Biochemist: The target is a streptococcal Rho termination factor N-terminal domain-containing protein: MKKYIKENQVYTVQEGSELETQLIADGFEELAEDAKSELGKLNVKELTALALSHGLEVPEKAKKPEILKLLESNGVTIDE

The starting binder is an antibody Fv, numbered sequentially along each chain: VH: EVKLEESGGGLVQPGGSMKLSCAASGFTFSLYIMDWVRQSPEKGLEWVAEINIEKLGGAIHYAESVKGRFTVSRDDSKSSVYLQMNSLRAEDTGIYYCSGRSRRYWGQGTLVTVSA VL: QVVLTQSPGIMSASPGEKVTITCSASSSVDEIYWFQQKPGTSPKLWIYSTSNLASGVPARFRGSGSGTSYSLTISRMEAEDAATYYCQQDSDDSVTFGGGTKLEIK

Predicted starting complex, target first:
């Protein structure tokens, strides 16, 4: 299963499905499973602190999927 | 290996003071919010305080039950977080844990006993 | 401040039984975390972001819910699942835990 995000909307789809193809065509971007797995263990407050510490702008009241995408898009990883 | 190690607990009389320390290793301490959480048989787990990263001004929040009596601080150069406890009460008795990365990591705890 | 109310406070289950522990929030929250604790040990992150199992957590565990109503479910009780479970939420200026549910094996 893969997750796709656009703005505040997140969908979970079967890999290779027609729905995945439609989401990609509609401008949704994949949430990486590995980054989501490790970064996803952090709460919104922690993810926000991490993003701000890397000089990224976090929208007020951003939801967790949005912050995860922001971090992933900028190559931020978690110290393991 | 991530490690959090609390120290400084012990027996103290009501109205007394005590300072707890927590030394961290195995992760980039300066990037993460740190918490103190305590536990007693009567109340279970009770969050005490959080302190944000120094880069963002080190914002602090306290549980209402400890506001004005407890002070949390951190020293990123020593990978450490501290809890200064003043005006201690019997209800502050418990095991005090240091935790971090959204309570992903926990120390083993240090026992604080407030008794006459 | 958001208050989390867990139910039941204590329960017993036989091996193989389905177990459900609930966590009610006094106002809507975005997600709940669950911690498992056994006597003499520190709490362990068990379920994060409402429904995701932490590393090493058996597949028989499930987290679910939204808004003010959340639950932890064990599809088939095992002896090693006997523990106290706490739910937890984060707000902008505070963190709150539920009162805990002590789960015993019959």
């Amino acid at each position: 299963m893969k997750k796709y995000i656009k703005e505040n909307q997140v969908y979970t789809v079967q890999e290779g499905s027609e729905l995945e193809t439609q989401l990609i065509a509609d401008g949704f971007e994949e949430l990486a499973e590995d980054a989501k797995s490790e970064l996803g263990k952090l709460n919104v407050k922690e993810l926000t602190a991490l993003a701000l510490s890397h000089g990224l702008e976090v929208p007020e009241k951003a939801k967790k999927p949005e912050i995860l995408k922001l971090l992933e898009s900028n190559g931020v990883t978690i110290d393991e | 290996e991530v490690k959090l190690e609390e120290s400084g607990g012990g027996l103290v009389q009501p109205g007394g003071s005590m300072k707890l320390s927590c030394a961290a290793s195995g992760f980039t301490f300066s990037l993460y919010i740190m918490d103190w959480v305590r536990q007693s048989p009567e109340k279970g787990l009770e969050w005490v305080a959080e302190i944000n990263i120094e880069k963002l001004g080190g914002a602090i929040h306290y549980a209402e039950s400890v506001k004005g009596r407890f002070t949390v601080s951190r020293d990123d150069s020593k990978s450490s977080v501290y809890l200064q406890m003043n005006s201690l009460r019997a209800e502050d008795t418990g095991i005090y844990y240091c935790s971090g990365r959204s309570r992903r990591y926990w120390g083993q705890g240090t026992l604080v006993t407030v008794s006459a | 401040q958001v208050v989390l109310t867990q139910s039941p406070g204590i329960m017993s289950a036989s091996p193989g039984e389905k177990v459900t522990i609930t966590c009610s929030a006094s106002s809507s929250v975005d997600e709940i975390y669950w911690f498992q604790q056994k006597p003499g040990t520190s709490p362990k992150l068990w379920i994060y972001s409402t429904s995701n199992l932490a590393s090493g957590v058996p597949a028989r565990f499930r987290g679910s819910g939204s808004g003010t109503s959340y639950s932890l479910t064990i599809s088939r009780m095992e002896a090693e699942d006997a523990a106290t479970y706490y739910c937890q939420q984060d707000s902008d200026d505070s963190v709150t835990f539920g009162g805990g549910t002590k789960l015993e094996i019959k």

Where do they meet?

Structural biologist: On a largely helical patch of the target. Its Asn43, Lys45 and Glu46 form a polar centre, flanked by the hydrophobic Leu42, Ala49, Leu52 and Ile78 and by Lys41, Lys63 and Lys64. All structures and outcomes here are computed, with no experimental check.

Biochemist: Take the first round. Does VL E31Y raise, lower or preserve binding?

Structural biologist: It lowers predicted binding. VL Glu31, in CDR-L1, forms a salt bridge with the target's Lys64. Tyrosine gives up that charge, and in this setting no reliable pose emerges. The starting design remains the incumbent, our best so far.

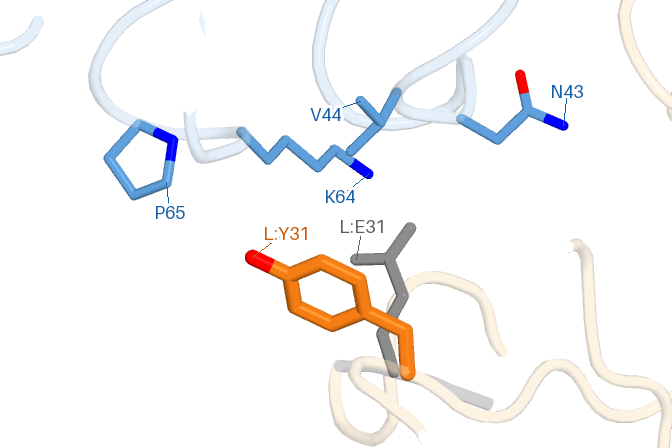
VL E31Y laid onto the earlier pose near target Asn43, Val44 and Lys64, with the old side chain gray, the new one orange and target residues blue. Throughout, dashed lines are the polar contacts of just the one model drawn; a bond that most other predictions lack is treated as absent in the text.

Biochemist: Could VH L56F with VL D90T boost affinity?

Structural biologist: No, the pair is predicted to reduce it. VH Leu56, in CDR-H2, rests against the target's Ala49 and Leu52, while VL Asp90, in CDR-L3, hydrogen-bonds to its Asn43. The variant cannot be placed with confidence. Extra bulk or a lost hydrogen bond could be responsible, but the substitutions cannot be separated.

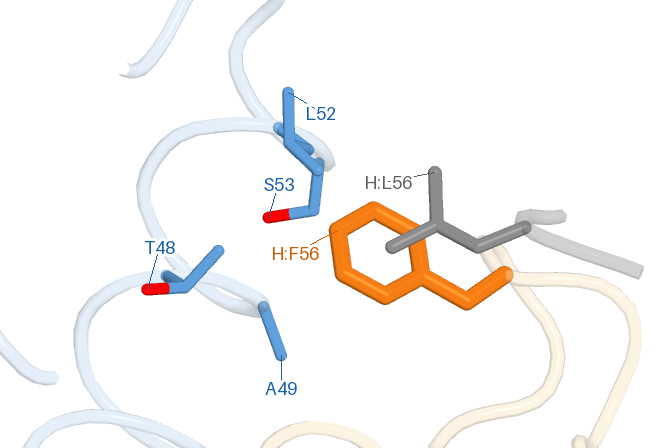
VH L56F beside target Ala49, Leu52 and Ser53.

Biochemist: Would VH I33L make a stronger or weaker binder?

Structural biologist: Weaker, by prediction. VH Ile33, in CDR-H1, lies against the target's Lys45, Glu46 and Ala49, and its backbone hydrogen-bonds to Glu46. Leucine is the same size but branches farther out, and the pose becomes uncertain, suggesting that shape matters here.

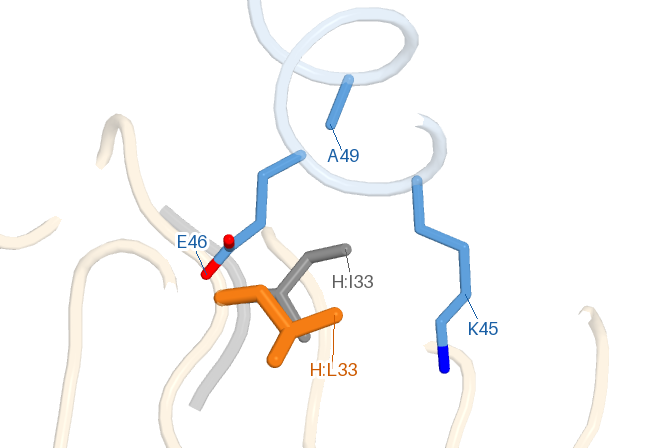
VH I33L beside target Lys45, Glu46 and Ala49.

Biochemist: Is VL S94E an improvement over the incumbent?

Structural biologist: No, it is predicted to be on par, so the incumbent stays. VL Ser94, in CDR-L3, only grazes the target's Lys45, and so does glutamate. The added charge finds no salt bridge.

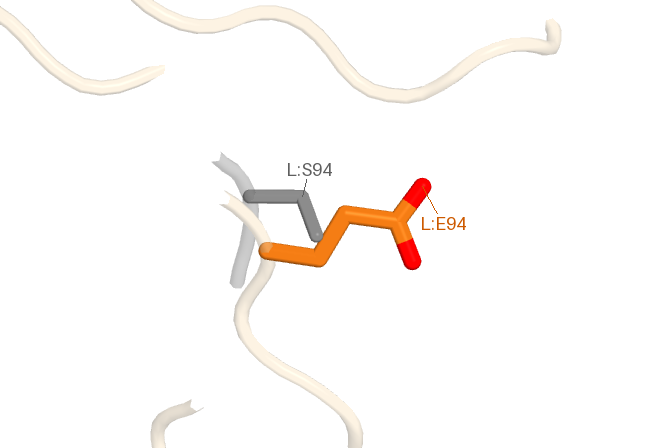
VL S94E, with no target residue close enough to be drawn.

Biochemist: Summarise the consequence of VL E31P.

Structural biologist: Reduced binding is predicted. Proline cannot keep the salt bridge to the target's Lys64, and it may also constrain CDR-L1 awkwardly. No convincing complex results.

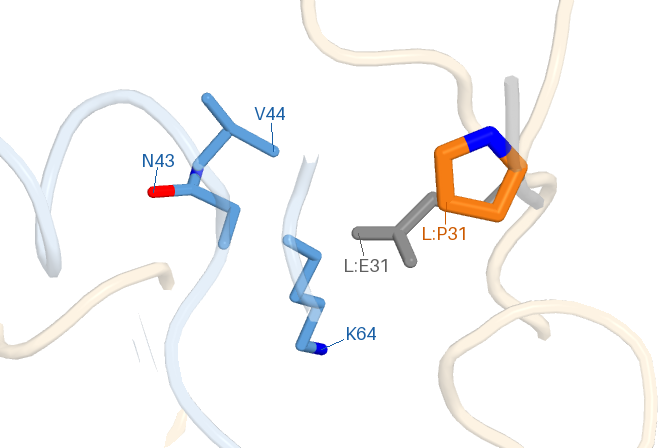
VL E31P laid onto the earlier pose near target Asn43, Val44 and Lys64.

Biochemist: Does VH S102F raise, lower or preserve binding?

Structural biologist: It lowers it in the prediction. VH Ser102, in CDR-H3, nestles against the target's Leu42 and Asn43, with hydrogen bonds to the side chain and backbone of Asn43. Phenylalanine leaves the docking unresolved, plausibly because it replaces a small hydroxyl with a large ring.

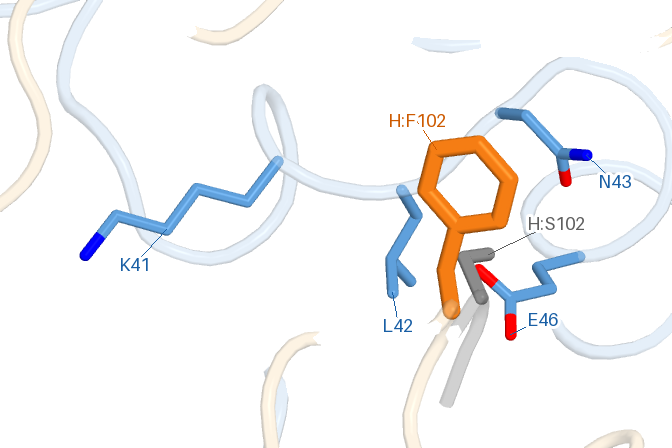
VH S102F among target Leu42, Asn43 and Glu46.

Biochemist: Could VL E31N boost affinity?

Structural biologist: No, a drop is expected. Asparagine is polar but shorter and neutral, so it cannot form the salt bridge with the target's Lys64. The pose is again doubtful, so polarity alone seems insufficient.

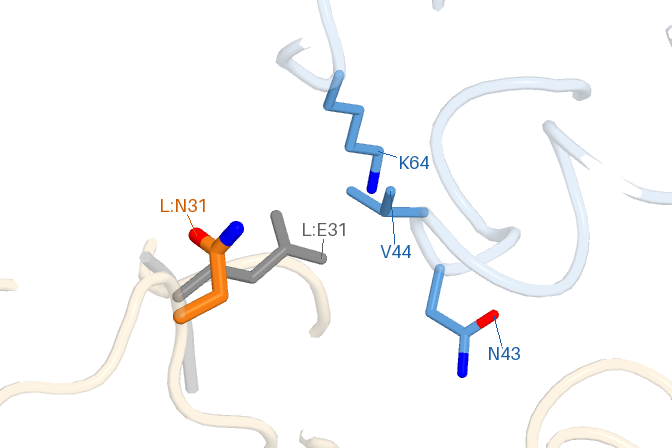
VL E31N laid onto the earlier pose near target Asn43, Val44 and Lys64.

Biochemist: Would VH S102A be stronger or weaker?

Structural biologist: Weaker, as modelled, and without a dependable pose. Alanine simply removes the hydroxyl, so crowding is an unlikely explanation. I infer that the serine's hydrogen bonding to the target's Asn43 matters in itself.

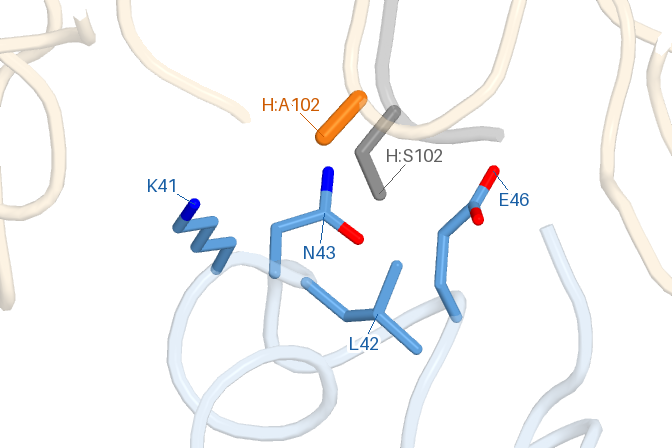
VH S102A among target Leu42, Asn43 and Glu46.

Biochemist: Does VH I33V improve on the incumbent?

Structural biologist: No, it is a predicted step backward. Valine keeps isoleucine's branching but loses a carbon, and the complex becomes uncertain. Together with the leucine result, this suggests that packing against the target's Lys45, Glu46 and Ala49 depends on both reach and shape.

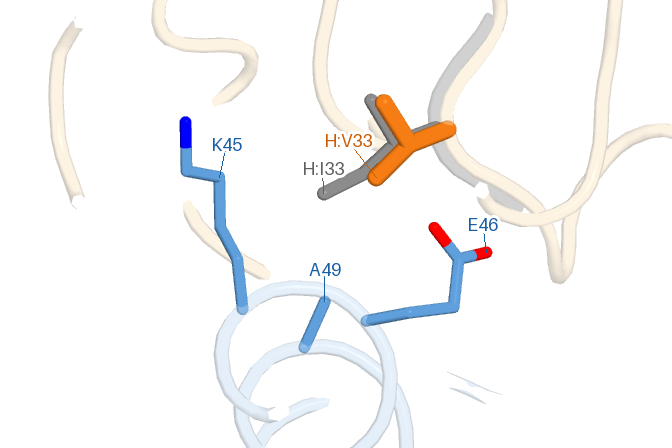
VH I33V laid onto the earlier pose near target Lys45, Glu46 and Ala49.

Biochemist: What is the consequence of VL S94I?

Structural biologist: Reduced predicted binding, with no trustworthy pose. The serine hardly reaches the target's Lys45 and glutamate is tolerated, so the contacts do not explain this one.

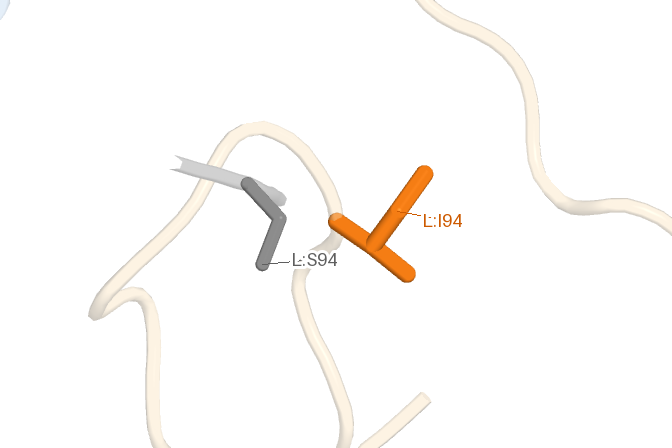
VL S94I, with no target residue near enough to be shown.

Biochemist: Does VH I33P with VH K55G raise, lower or preserve binding?

Structural biologist: The pair lowers computed binding, and no clear pose remains. Proline lacks the backbone NH with which VH Ile33 can bond to the target's Glu46. Glycine removes the CDR-H2 lysine side chain that lies against the target's Ser53 and hydrogen-bonds to its backbone. Either change could contribute.

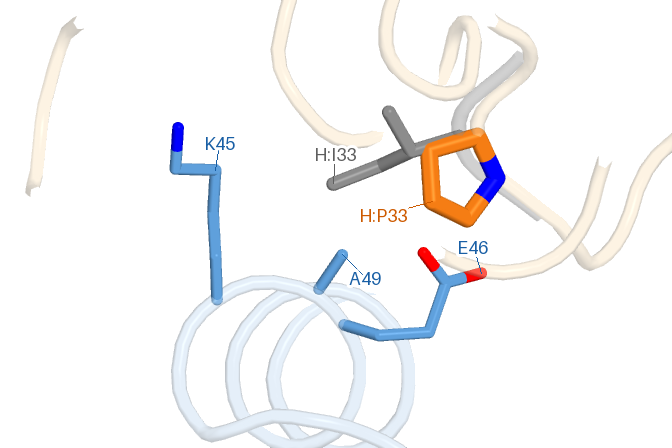
VH I33P laid onto the earlier pose near target Lys45, Glu46 and Ala49.

Biochemist: Could VH E50D boost affinity?

Structural biologist: Yes, a large boost is predicted, and this becomes the incumbent. VH Glu50, in CDR-H2, both packs against the target's Lys45 and forms a salt bridge with it. Aspartate keeps only the bridge. That lysine gains a hydrogen bond from framework VH His61 and loses one to the backbone of VL Ser91. The shorter acid may let it settle into a better position.

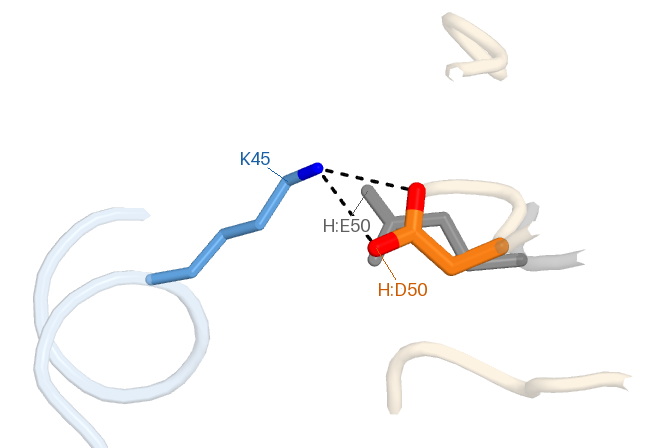
VH E50D beside target Lys45.

Biochemist: Would adding VH R104V give a stronger or weaker binder?

Structural biologist: Stronger in the prediction, so it is carried forward too. VH Arg104, in CDR-H3, has a salt bridge to the target's Glu38 but sits near its positively charged Lys41. Valine packs against Lys41 instead, and relief from repulsion probably outweighs the lost bridge.

Contacts also shift near the target's C-terminus. VH Leu31 now touches Asp79 and VH Tyr32 hydrogen-bonds to its backbone, while VH Arg101 loses its own bond to that backbone and packs on Ile78.

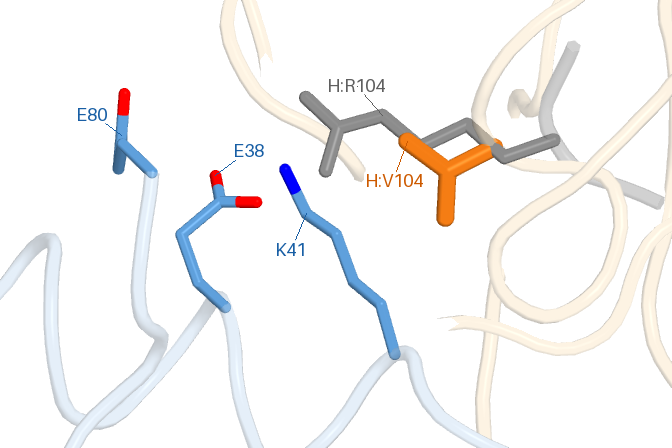
VH R104V near target Glu38, Lys41 and Glu80.

Biochemist: Is VH D50E with VH S102F an improvement over the incumbent?

Structural biologist: No, it is predicted to be a long step backward, with no credible pose. It restores the longer acid beside the target's Lys45 and removes a serine that now hydrogen-bonds to Glu46 as well as Asn43. Earlier rounds disfavor both choices, but their shares here are unknown.

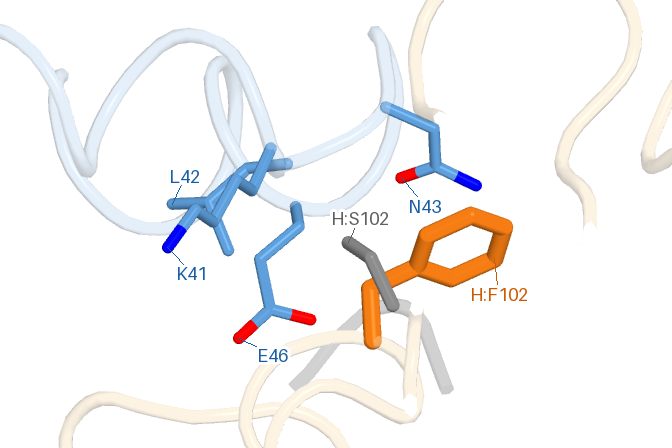
VH S102F, one of the two substitutions, among target Leu42, Asn43 and Glu46.

Biochemist: Summarise the effect of VL Y48F.

Structural biologist: Predicted binding is essentially unaltered, and the tyrosine stays. Either ring at this framework position lies against the target's Gly40 and Lys41, so the hydroxyl appears dispensable.

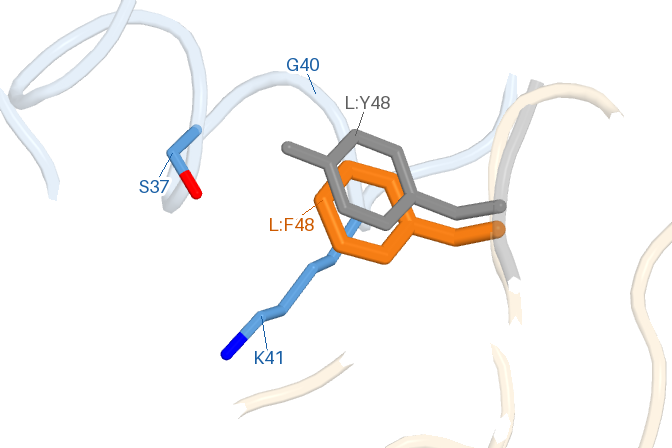
VL Y48F beside target Ser37, Gly40 and Lys41.

Biochemist: Does VH S102D raise, lower or preserve binding?

Structural biologist: It sharply lowers predicted binding, leaving the pose undetermined. Aspartate normally cannot donate a side-chain hydrogen bond, and it would bring negative charge close to the target's Glu46. Like phenylalanine and alanine, it lacks the small hydroxyl that seems to suit this spot.

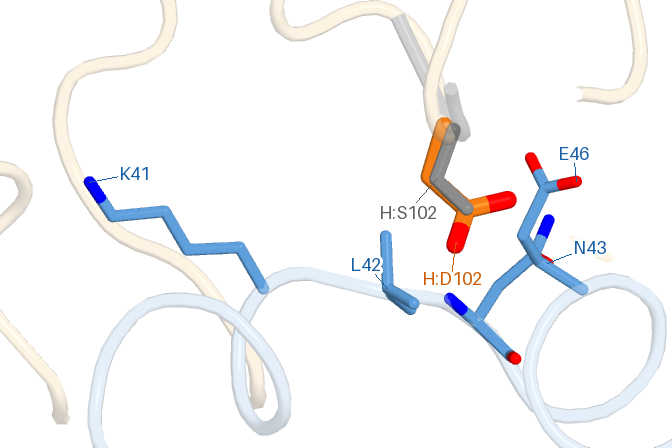
VH S102D laid onto the earlier pose near target Leu42, Asn43 and Glu46.

Biochemist: Could VH Y32W with VL E31Y boost affinity?

Structural biologist: Yes, a gain is predicted, and the pair enters the incumbent. In CDR-H1, VH Tyr32 hydrogen-bonds to the backbone of the target's Asp79, whereas tryptophan spreads across its Leu42, Glu46 and Ile78. VL Tyr31 gives up the salt bridge to the target's Lys64, but packs against Lys64 and Val44 and hydrogen-bonds to the Val44 backbone. Meanwhile VH Leu31 leaves Asp79, and VL Tyr33 loses hydrogen bonds to Lys64 and the Leu42 backbone.

Broader packing may explain the gain, though neither substitution can take the credit alone. VL E31Y by itself hurts the starting design, so its effect may depend on the surrounding changes.

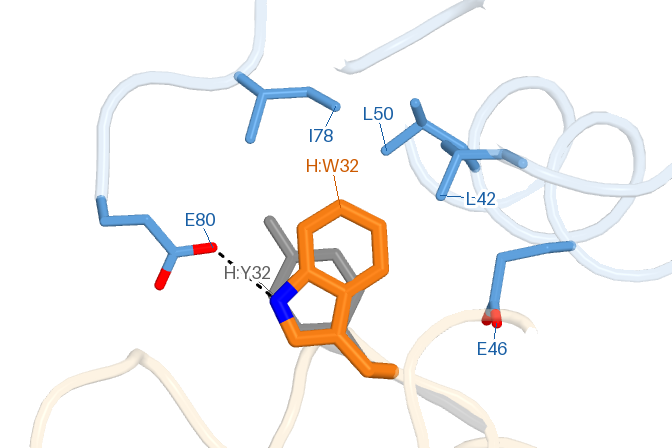
VH Y32W near target Leu42, Glu46 and Ile78, with the old binder laid onto the new pose.

Biochemist: Which design comes out best overall?

Structural biologist: The one carrying VH Y32W, VH E50D, VH R104V and VL E31Y. It is predicted to bind far better than the start, with a confidently modelled interface: VH: EVKLEESGGGLVQPGGSMKLSCAASGFTFSLWIMDWVRQSPEKGLEWVADINIEKLGGAIHYAESVKGRFTVSRDDSKSSVYLQMNSLRAEDTGIYYCSGRSRVYWGQGTLVTVSA VL: QVVLTQSPGIMSASPGEKVTITCSASSSVDYIYWFQQKPGTSPKLWIYSTSNLASGVPARFRGSGSGTSYSLTISRMEAEDAATYYCQQDSDDSVTFGGGTKLEIK

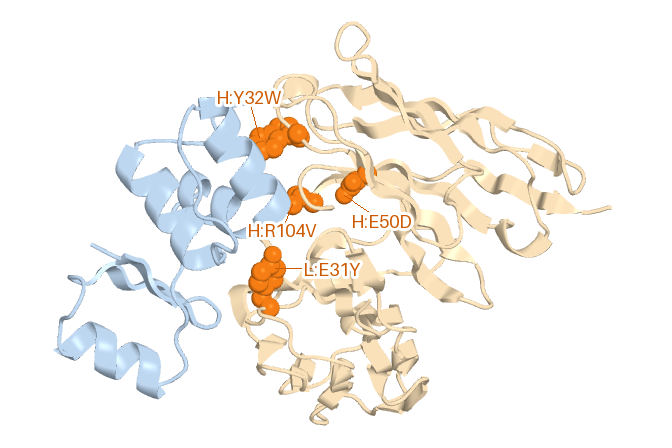
The whole final complex, with the target pale blue, the binder pale orange and side chains that differ from the start as orange spheres.

Biochemist: So what does this target want from a binder?

Structural biologist: The predictions favor a closely fitted centre. The target's Lys45 prefers a short acid, VH Asp50, supported by VH His61. Its Asn43 and Glu46 suit the small hydroxyl of VH Ser102, with VH Ile33 packed against Lys45 and Glu46. VL Asp90 also bonds to Asn43, though it is never varied alone.

Around that centre they favor packing: a neutral VH Val104 and an aromatic ring at VL 48 against the target's Lys41 and, as a pair, VH Trp32 over its Leu42 and Ile78 with VL Tyr31 against its Val44 and Lys64. VH Leu56 and VH Lys55 keep their hold on the target's Ala49, Leu52 and Ser53.

They disfavor positive charge beside the target's Lys41, replacing VH Ser102 with a bulky, acidic or hydroxyl-free residue, and even conservative substitutions of VH Ile33. Isoleucine at VL 94 and proline or asparagine at VL 31 also fare poorly. The salt bridge to the target's Lys64 appears worth keeping unless new packing makes up for it.